Side-chain swaps in a minibinder against ribosomal protein uL5

The target was uL5, a protein of the large ribosomal subunit, from Katanobacteria. Its site combined helical surfaces with neighboring loops and strands, and the binder was a helical protein of 67 residues. All structures and outcomes here were computed, and none was checked by experiment.

Target sequence: MNKESIRNNYINNVVPKWMTEGKVSNIMAMPAITKIIVNTGIGDIKENKDMIEQLVEQMGKITGQKPVVTKARQSIAAFNVREGMPVGVRVTLRGERMYHFLEKLFSYTLPRTRDFQGISPNGFDGHGNYSFGLTEQLPFLEIDPNNVRRSFGLQVTIVTSTNDDTIARELLTELGAPFSTSKEEGEKE

Starting binder: SKEEEIQMKIFLIALDAGDDEEMAREELLKLVKEDKELTKKLLKEFIKLNPKLFKDFFERFLKELEN

Folding the sequences together gives this model.
Amino acid sequence: MNKESIRNNYINNVVPKWMTEGKVSNIMAMPAITKIIVNTGIGDIKENKDMIEQLVEQMGKITGQKPVVTKARQSIAAFNVREGMPVGVRVTLRGERMYHFLEKLFSYTLPRTRDFQGISPNGFDGHGNYSFGLTEQLPFLEIDPNNVRRSFGLQVTIVTSTNDDTIARELLTELGAPFSTSKEEGEKE
Amino acid sequence: SKEEEIQMKIFLIALDAGDDEEMAREELLKLVKEDKELTKKLLKEFIKLNPKLFKDFFERFLKELEN
């Protein structure tokens, strides 16, 4: 059985299903994924220029898009952070790059993580957005393990057009998000 | 129905545009040519129903049509 792209699955399967089930009265009310934010903190390498360059390169390979290095807006003495100092690397994905990243994430990257048991259903923010973390970049196929000097954690935030966490979770589940299944009673599609 | 077809087309424009406002404008102008008043009505409804999806562009486009 051939896998469909996430966009095609959404249009051809999820939208008609939700309209038939009465979850939405017309297609214009369908929730959608609007963007994906991939972020990593520089933290312990903030003074290591070569490591920051490798991180930027790896983020670019993973996402297919040139990252932005985020910088401190104020000095924070408790963390030895000065204004203008690099504090993170961020990519915001929209459109086709967004859908391609999700396809890789759900189908290849997450299943390749060690002891993967599903992403937590508790990662919603109360406004229809979902965040989760990966402890390392190695599960991404774009990363050559022979060239990795340090593991970097990634935070992935999926922003949706709904403000309702329940609706957002249902949408992501229909799109193939591998939420953990620690429920005692079954819930069917 | 004509209304449902235009609804679908507006939704697909919003879903697929990303940051390509020029292409979105071209597609919307085709809808306006087909039925200007229905397209305006449905764009206003879309903004209400799905305010986090492509809203700023649709509002600018509507303003241009009223001039």

The first mutant combined L15I and N50Y. Binder Leu15 lay against target Tyr10 and Ile11, while binder Asn50 hydrogen-bonded to target Ser161 and the backbone of Met28 and Met30. Predicted binding was much weaker than for the starting design, and no reliable pose emerged. A bulky tyrosine probably could not reproduce the bonds of the small amide, although either swap could have been responsible.

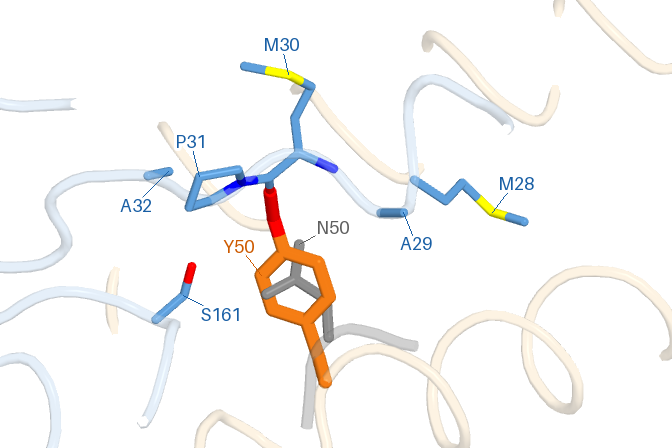
N50Y near target Met28, Met30 and Ser161, with the old side chain in gray, the new one in orange and target residues in blue. Throughout, dashed lines are the polar contacts of just the one model drawn; the text follows the consensus of the predictions, so the two can differ.

The second mutant carried M8D, F11S, L15V and N50Y. Besides changing positions 15 and 50, it replaced binder Met8, which touched target Ile27, and Phe11, which met target Tyr10, Ile27 and Met30. It scored far below the starting design, with its placement uncertain. Small or charged side chains would be expected to cover this hydrophobic patch poorly.

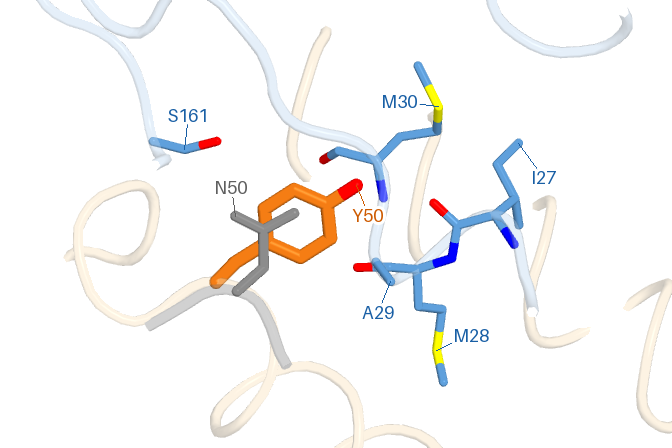
N50Y laid onto the earlier design's pose, near target Met28, Met30 and Ser161.

L15A and E45K came next, replacing the leucine beside target Tyr10 and Ile11 and a helix 3 glutamate that grazed target Met28. The pair was predicted to diminish binding. Ala15 made a backbone hydrogen bond to target Tyr99 and Lys45 rested on target Met28, but both leucine contacts disappeared, as did the bond from binder Lys52 to target Asn163. The gains apparently did not offset these losses.

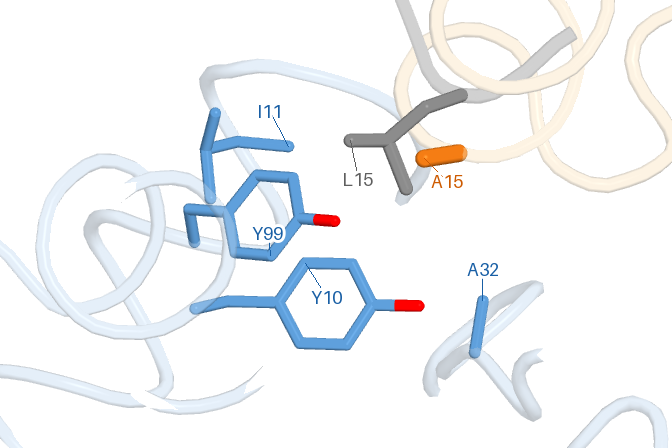
L15A among target Tyr10, Ile11, Ala32 and Tyr99.

Another mutant joined F11Y, F46V and K52E. Binder Phe11 occupied the hydrophobic patch, Phe46 touched target Met28, and Lys52 hydrogen-bonded to target Asn163 and the backbone of His127, Thr160 and Thr162. It underperformed badly in silico and yielded no dependable structure of the complex. Glutamate cannot donate hydrogen bonds to backbone carbonyls as lysine can, which was one plausible cause.

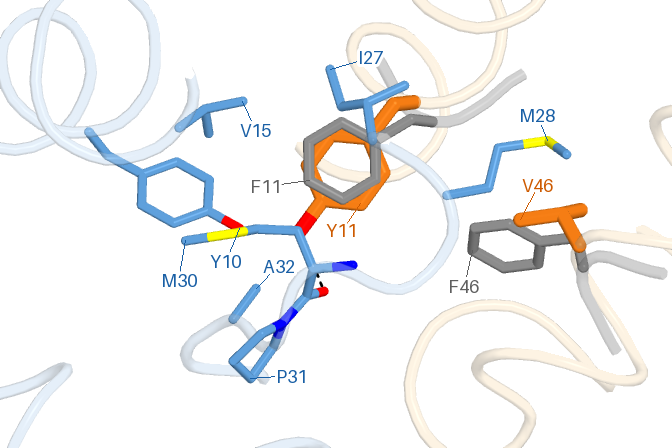
F11Y and F46V near target Tyr10, Ile27, Met28 and Met30.

E45R, F46M and L49F altered three helix 3 residues around target Met28, with Leu49 also reaching target Ala29. Predicted binding fell sharply. All three new side chains touched Met28, but Phe49 missed Ala29, binder Gln7 lost Met28, and binder Asn50 lost its bond to the Met28 backbone. Added bulk may have displaced the neighboring loop.

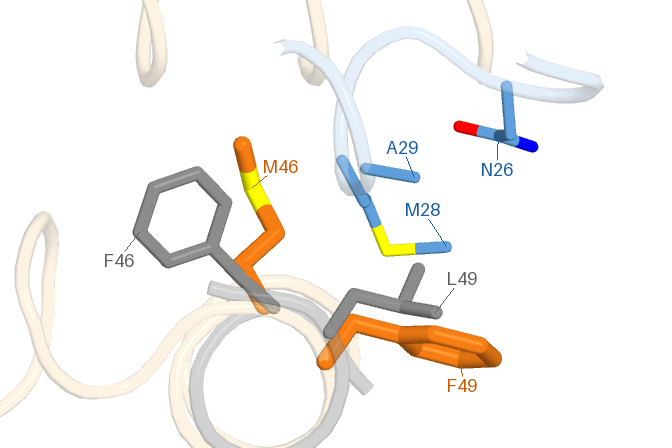
L49F and F46M beside target Asn26, Met28 and Ala29.

The next swaps were F11W, D16Y, L42V and F46W. Both phenylalanines made hydrophobic contacts, binder Asp16 formed a salt bridge with target Arg7, and Leu42 brushed target Met28. The mutant scored far below the starting design and could not be placed reliably. Tyrosine removed the charge needed for the bridge, and the tryptophans may have been too large.

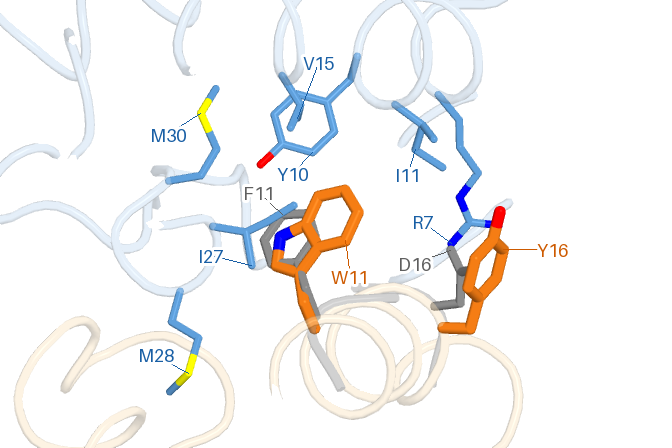
F11W and D16Y near target Arg7, Tyr10, Ile27 and Met30.

Q7E, G18S and F58Y followed. Binder Gln7 lay against target Met28, whereas Gly18 and Phe58 had no lasting target contacts. The combination was predicted to boost binding and became the best design so far. Glu7 kept Met28 and added a hydrogen bond to target Asn26, and binder Asp19 reached target Arg94. These additions may have helped, but no swap was tested alone.

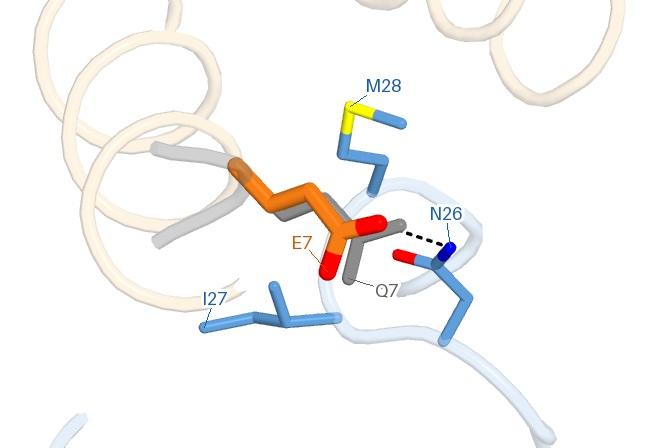
Q7E beside target Asn26, Ile27 and Met28.

On this new background, M8F, L15Y, D16P and F46W replaced the binder's partners for target Ile27, Tyr10 and Ile11, Arg7, and Met28, respectively. Predicted binding was far weaker. Phe8 and Trp46 kept their partners, and Tyr15 spread across target Arg7, Tyr10, Ala32 and Tyr99, hydrogen-bonding to the last. However, Pro16 met target Ile33 and Thr34 in place of the salt bridge, and proline probably distorted helix 1.

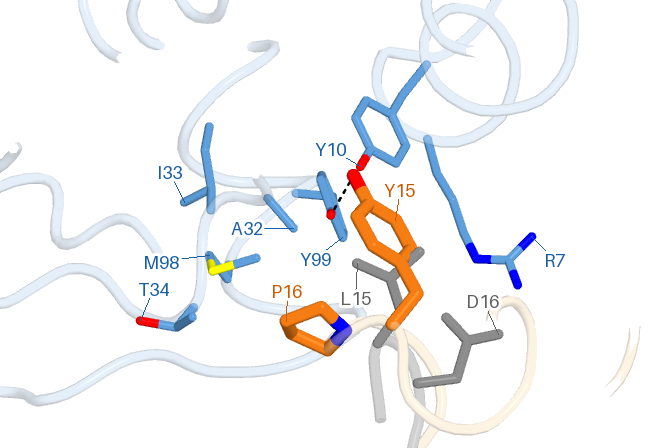
L15Y and D16P among target Arg7, Tyr10, Ile33, Thr34 and Tyr99.

E7T, I10L and K52R changed the glutamate bonded to target Asn26, an isoleucine at the edge of target Met28, and the lysine bonded around target Thr160. The mutant scored well below the best design so far. Arg52 retained the lysine's bonds and added target Asn129, but Thr7 lost Asn26, Leu10 had no stable contact, and binder Asn50 lost target Ser161. The larger arginine may have shifted its own loop.

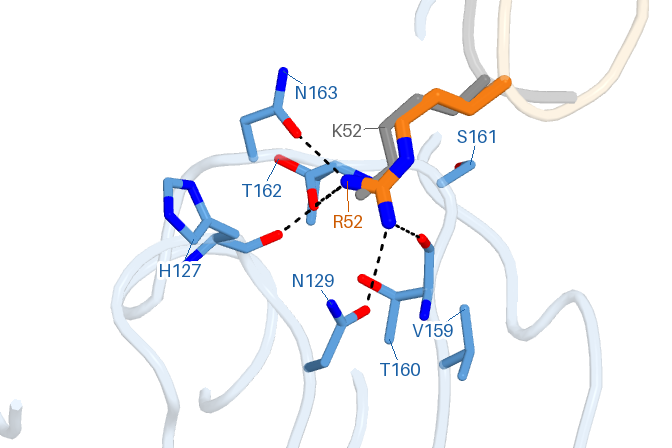
K52R near target His127, Asn129, Thr160, Thr162 and Asn163.

F11Y, L15F, L42N and F46I replaced two helix 1 residues on target Tyr10 and two helix 3 residues near target Met28. They were predicted to diminish binding greatly, and the pose was unresolved. A hydroxyl at position 11 might be costly to bury, though the other swaps obscured its effect.

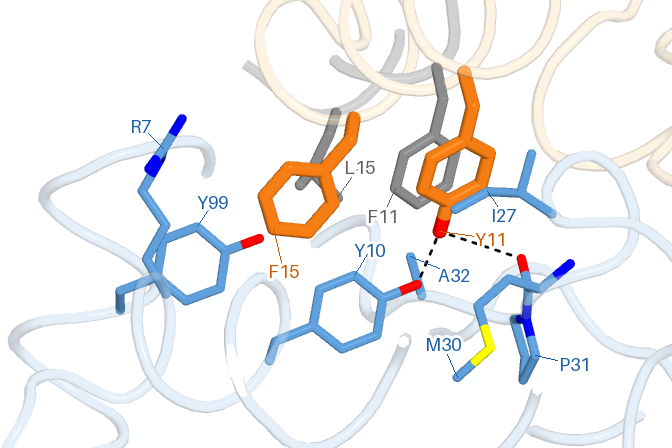
F11Y and L15F near target Tyr10, Ile27, Met30 and Tyr99.

The next mutant carried E7N, F46M, L49A and L53G. Binder Glu7, Phe46 and Leu49 surrounded target Met28, while Leu53 lightly contacted target Ala32, Thr34 and Ser161. It underperformed by a wide margin in silico, without a trustworthy pose. Trimming both leucines probably removed useful hydrophobic surface.

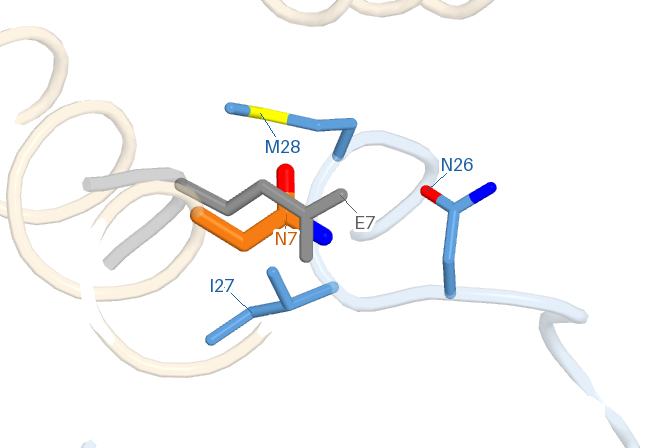
E7N beside target Asn26, Ile27 and Met28.

I10M, L12V, L15I and E45R changed two marginal neighbors of target Met28 and the two leucines covering target Ile11. Predicted binding was much weaker. Val12 kept Ile11 and Arg45 reached Met28, but Met10 made no lasting contact and Ile15 retained only target Tyr10. Binder Glu7 also lost target Asn26. Isoleucine, branched close to the backbone, may have lacked the reach needed at position 15.

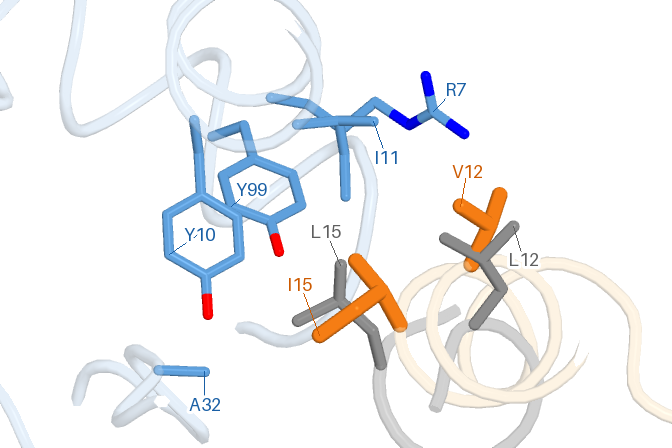
L15I and L12V near target Tyr10 and Ile11.

L29E was then paired with F46M. Binder Leu29, in helix 2, had no regular target contact, and Phe46 rested on target Met28. The mutant scored far below the best design so far. Met46 kept that contact and binder Glu45 joined it, while binder Glu7 lost its bond to target Asn26. These small differences did not explain so large a drop.

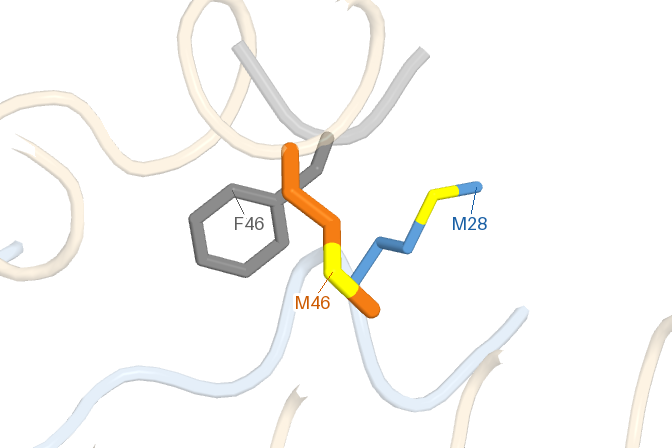
F46M beside target Met28.

F46M was also paired with F54G, which removed a binder loop side chain that did not consistently meet the target. This mutant outperformed the best design so far in silico and replaced it. Binder Met46 held target Met28, now joined by binder Ile10 and Phe11, and binder Ser18 took over target Arg94 from Asp19. The Glu7 bond was again lost, so it appeared dispensable. Since F46M had also occurred in much poorer mutants, Gly54 may have let the binder settle differently.

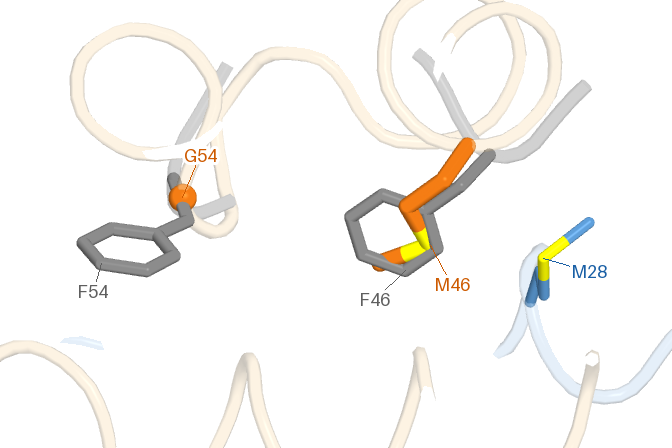
F46M and F54G, with target Met28 shown.

L12I, A17E, L29E and L43I were added to that design. Of the replaced residues, only Leu12 had a persistent partner, target Ile11. Predicted binding was stronger, and all four swaps were carried forward. Ile12 kept Ile11, the other three stayed out of contact, and binder Asp19 gained target Glu96. The contacts explained little, but L29E was evidently tolerable in this context.

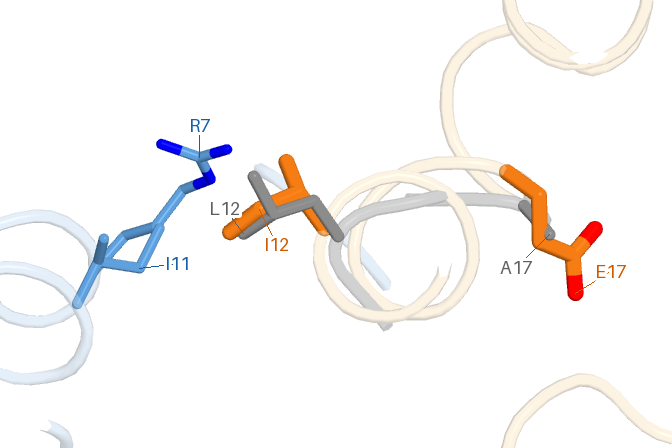
L12I and A17E near target Arg7 and Ile11.

D16E, D19R and L49V followed. Binder Asp16 bridged to target Arg7, Asp19 touched target Gly95 and hydrogen-bonded to the Glu96 backbone, and Leu49 covered target Asn26, Met28 and Ala29. The swaps were predicted to diminish binding substantially. Glu16 preserved the bridge, but Arg19 only skimmed Glu96, Val49 missed Asn26, and binder Ile12 and Leu15 both left target Ile11. Helix 1 had probably shifted.

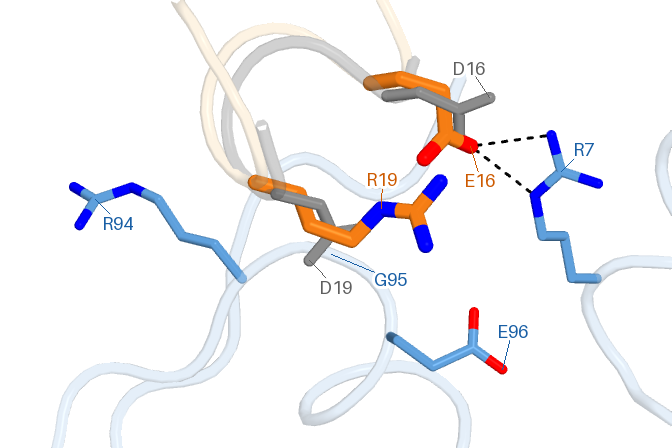
D19R and D16E near target Arg7, Arg94, Gly95 and Glu96.

D19A, M46F and N50V replaced the aspartate bonded to target Glu96, the methionine on target Met28, and the asparagine bonded to target Met28, Met30 and Ser161. The mutant scored far below the best design so far. Phe46 touched Met28, Ala19 touched target Arg94, and Val50 made only glancing contacts. Neither alanine nor valine can form side-chain hydrogen bonds, which likely contributed.

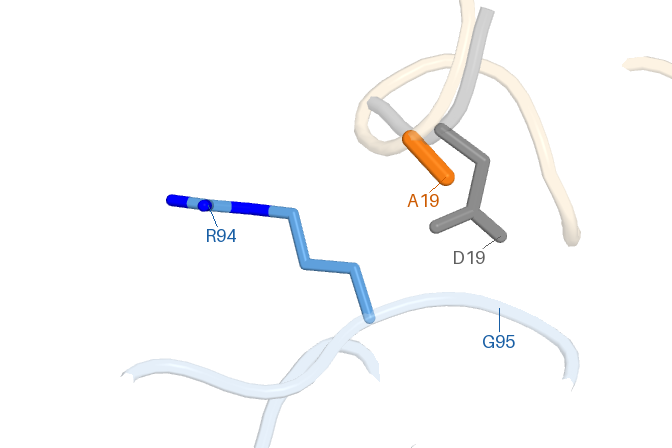
D19A near target Arg94 and Gly95, with the old binder laid onto the new pose.

The best design overall carried Q7E, L12I, A17E, G18S, L29E, L43I, F46M, F54G and F58Y. It scored far above the start, with a confidently modelled interface.

Final binder: SKEEEIEMKIFIIALDESDDEEMAREELEKLVKEDKELTKKLIKEMIKLNPKLGKDFYERFLKELEN

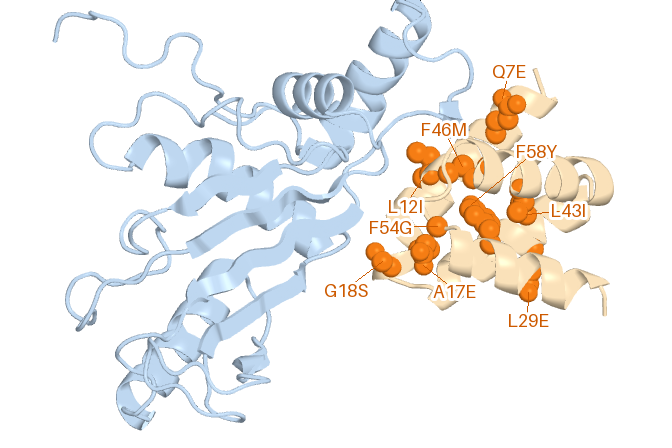
The final complex, with the target pale blue, the binder pale orange and side chains that differ from the start as orange spheres.

The predictions favored a hydrophobic center bordered by polar anchors, although combined swaps left individual contributions uncertain. On the binder, they favored Met8, Phe11, Ile12 and Leu15 over the patch formed by target Tyr10, Ile11, Ile27 and Met30, with Glu7, Ile10, Met46 and Leu49 around target Met28. The preferred anchors were an acidic residue at 16 for target Arg7, Asp19 for the target Glu96 backbone, Asn50 for target Ser161 and the Met28 and Met30 backbone, and Lys52 for the target's Thr160 to Asn163 segment.

The models argued against combinations that replaced Phe11, Leu15, Leu49, Asn50 or Lys52, even with similar side chains, or that put proline in helix 1. Extra contacts did not ensure stronger predicted binding, and every improvement included swaps at positions with no lasting target contact.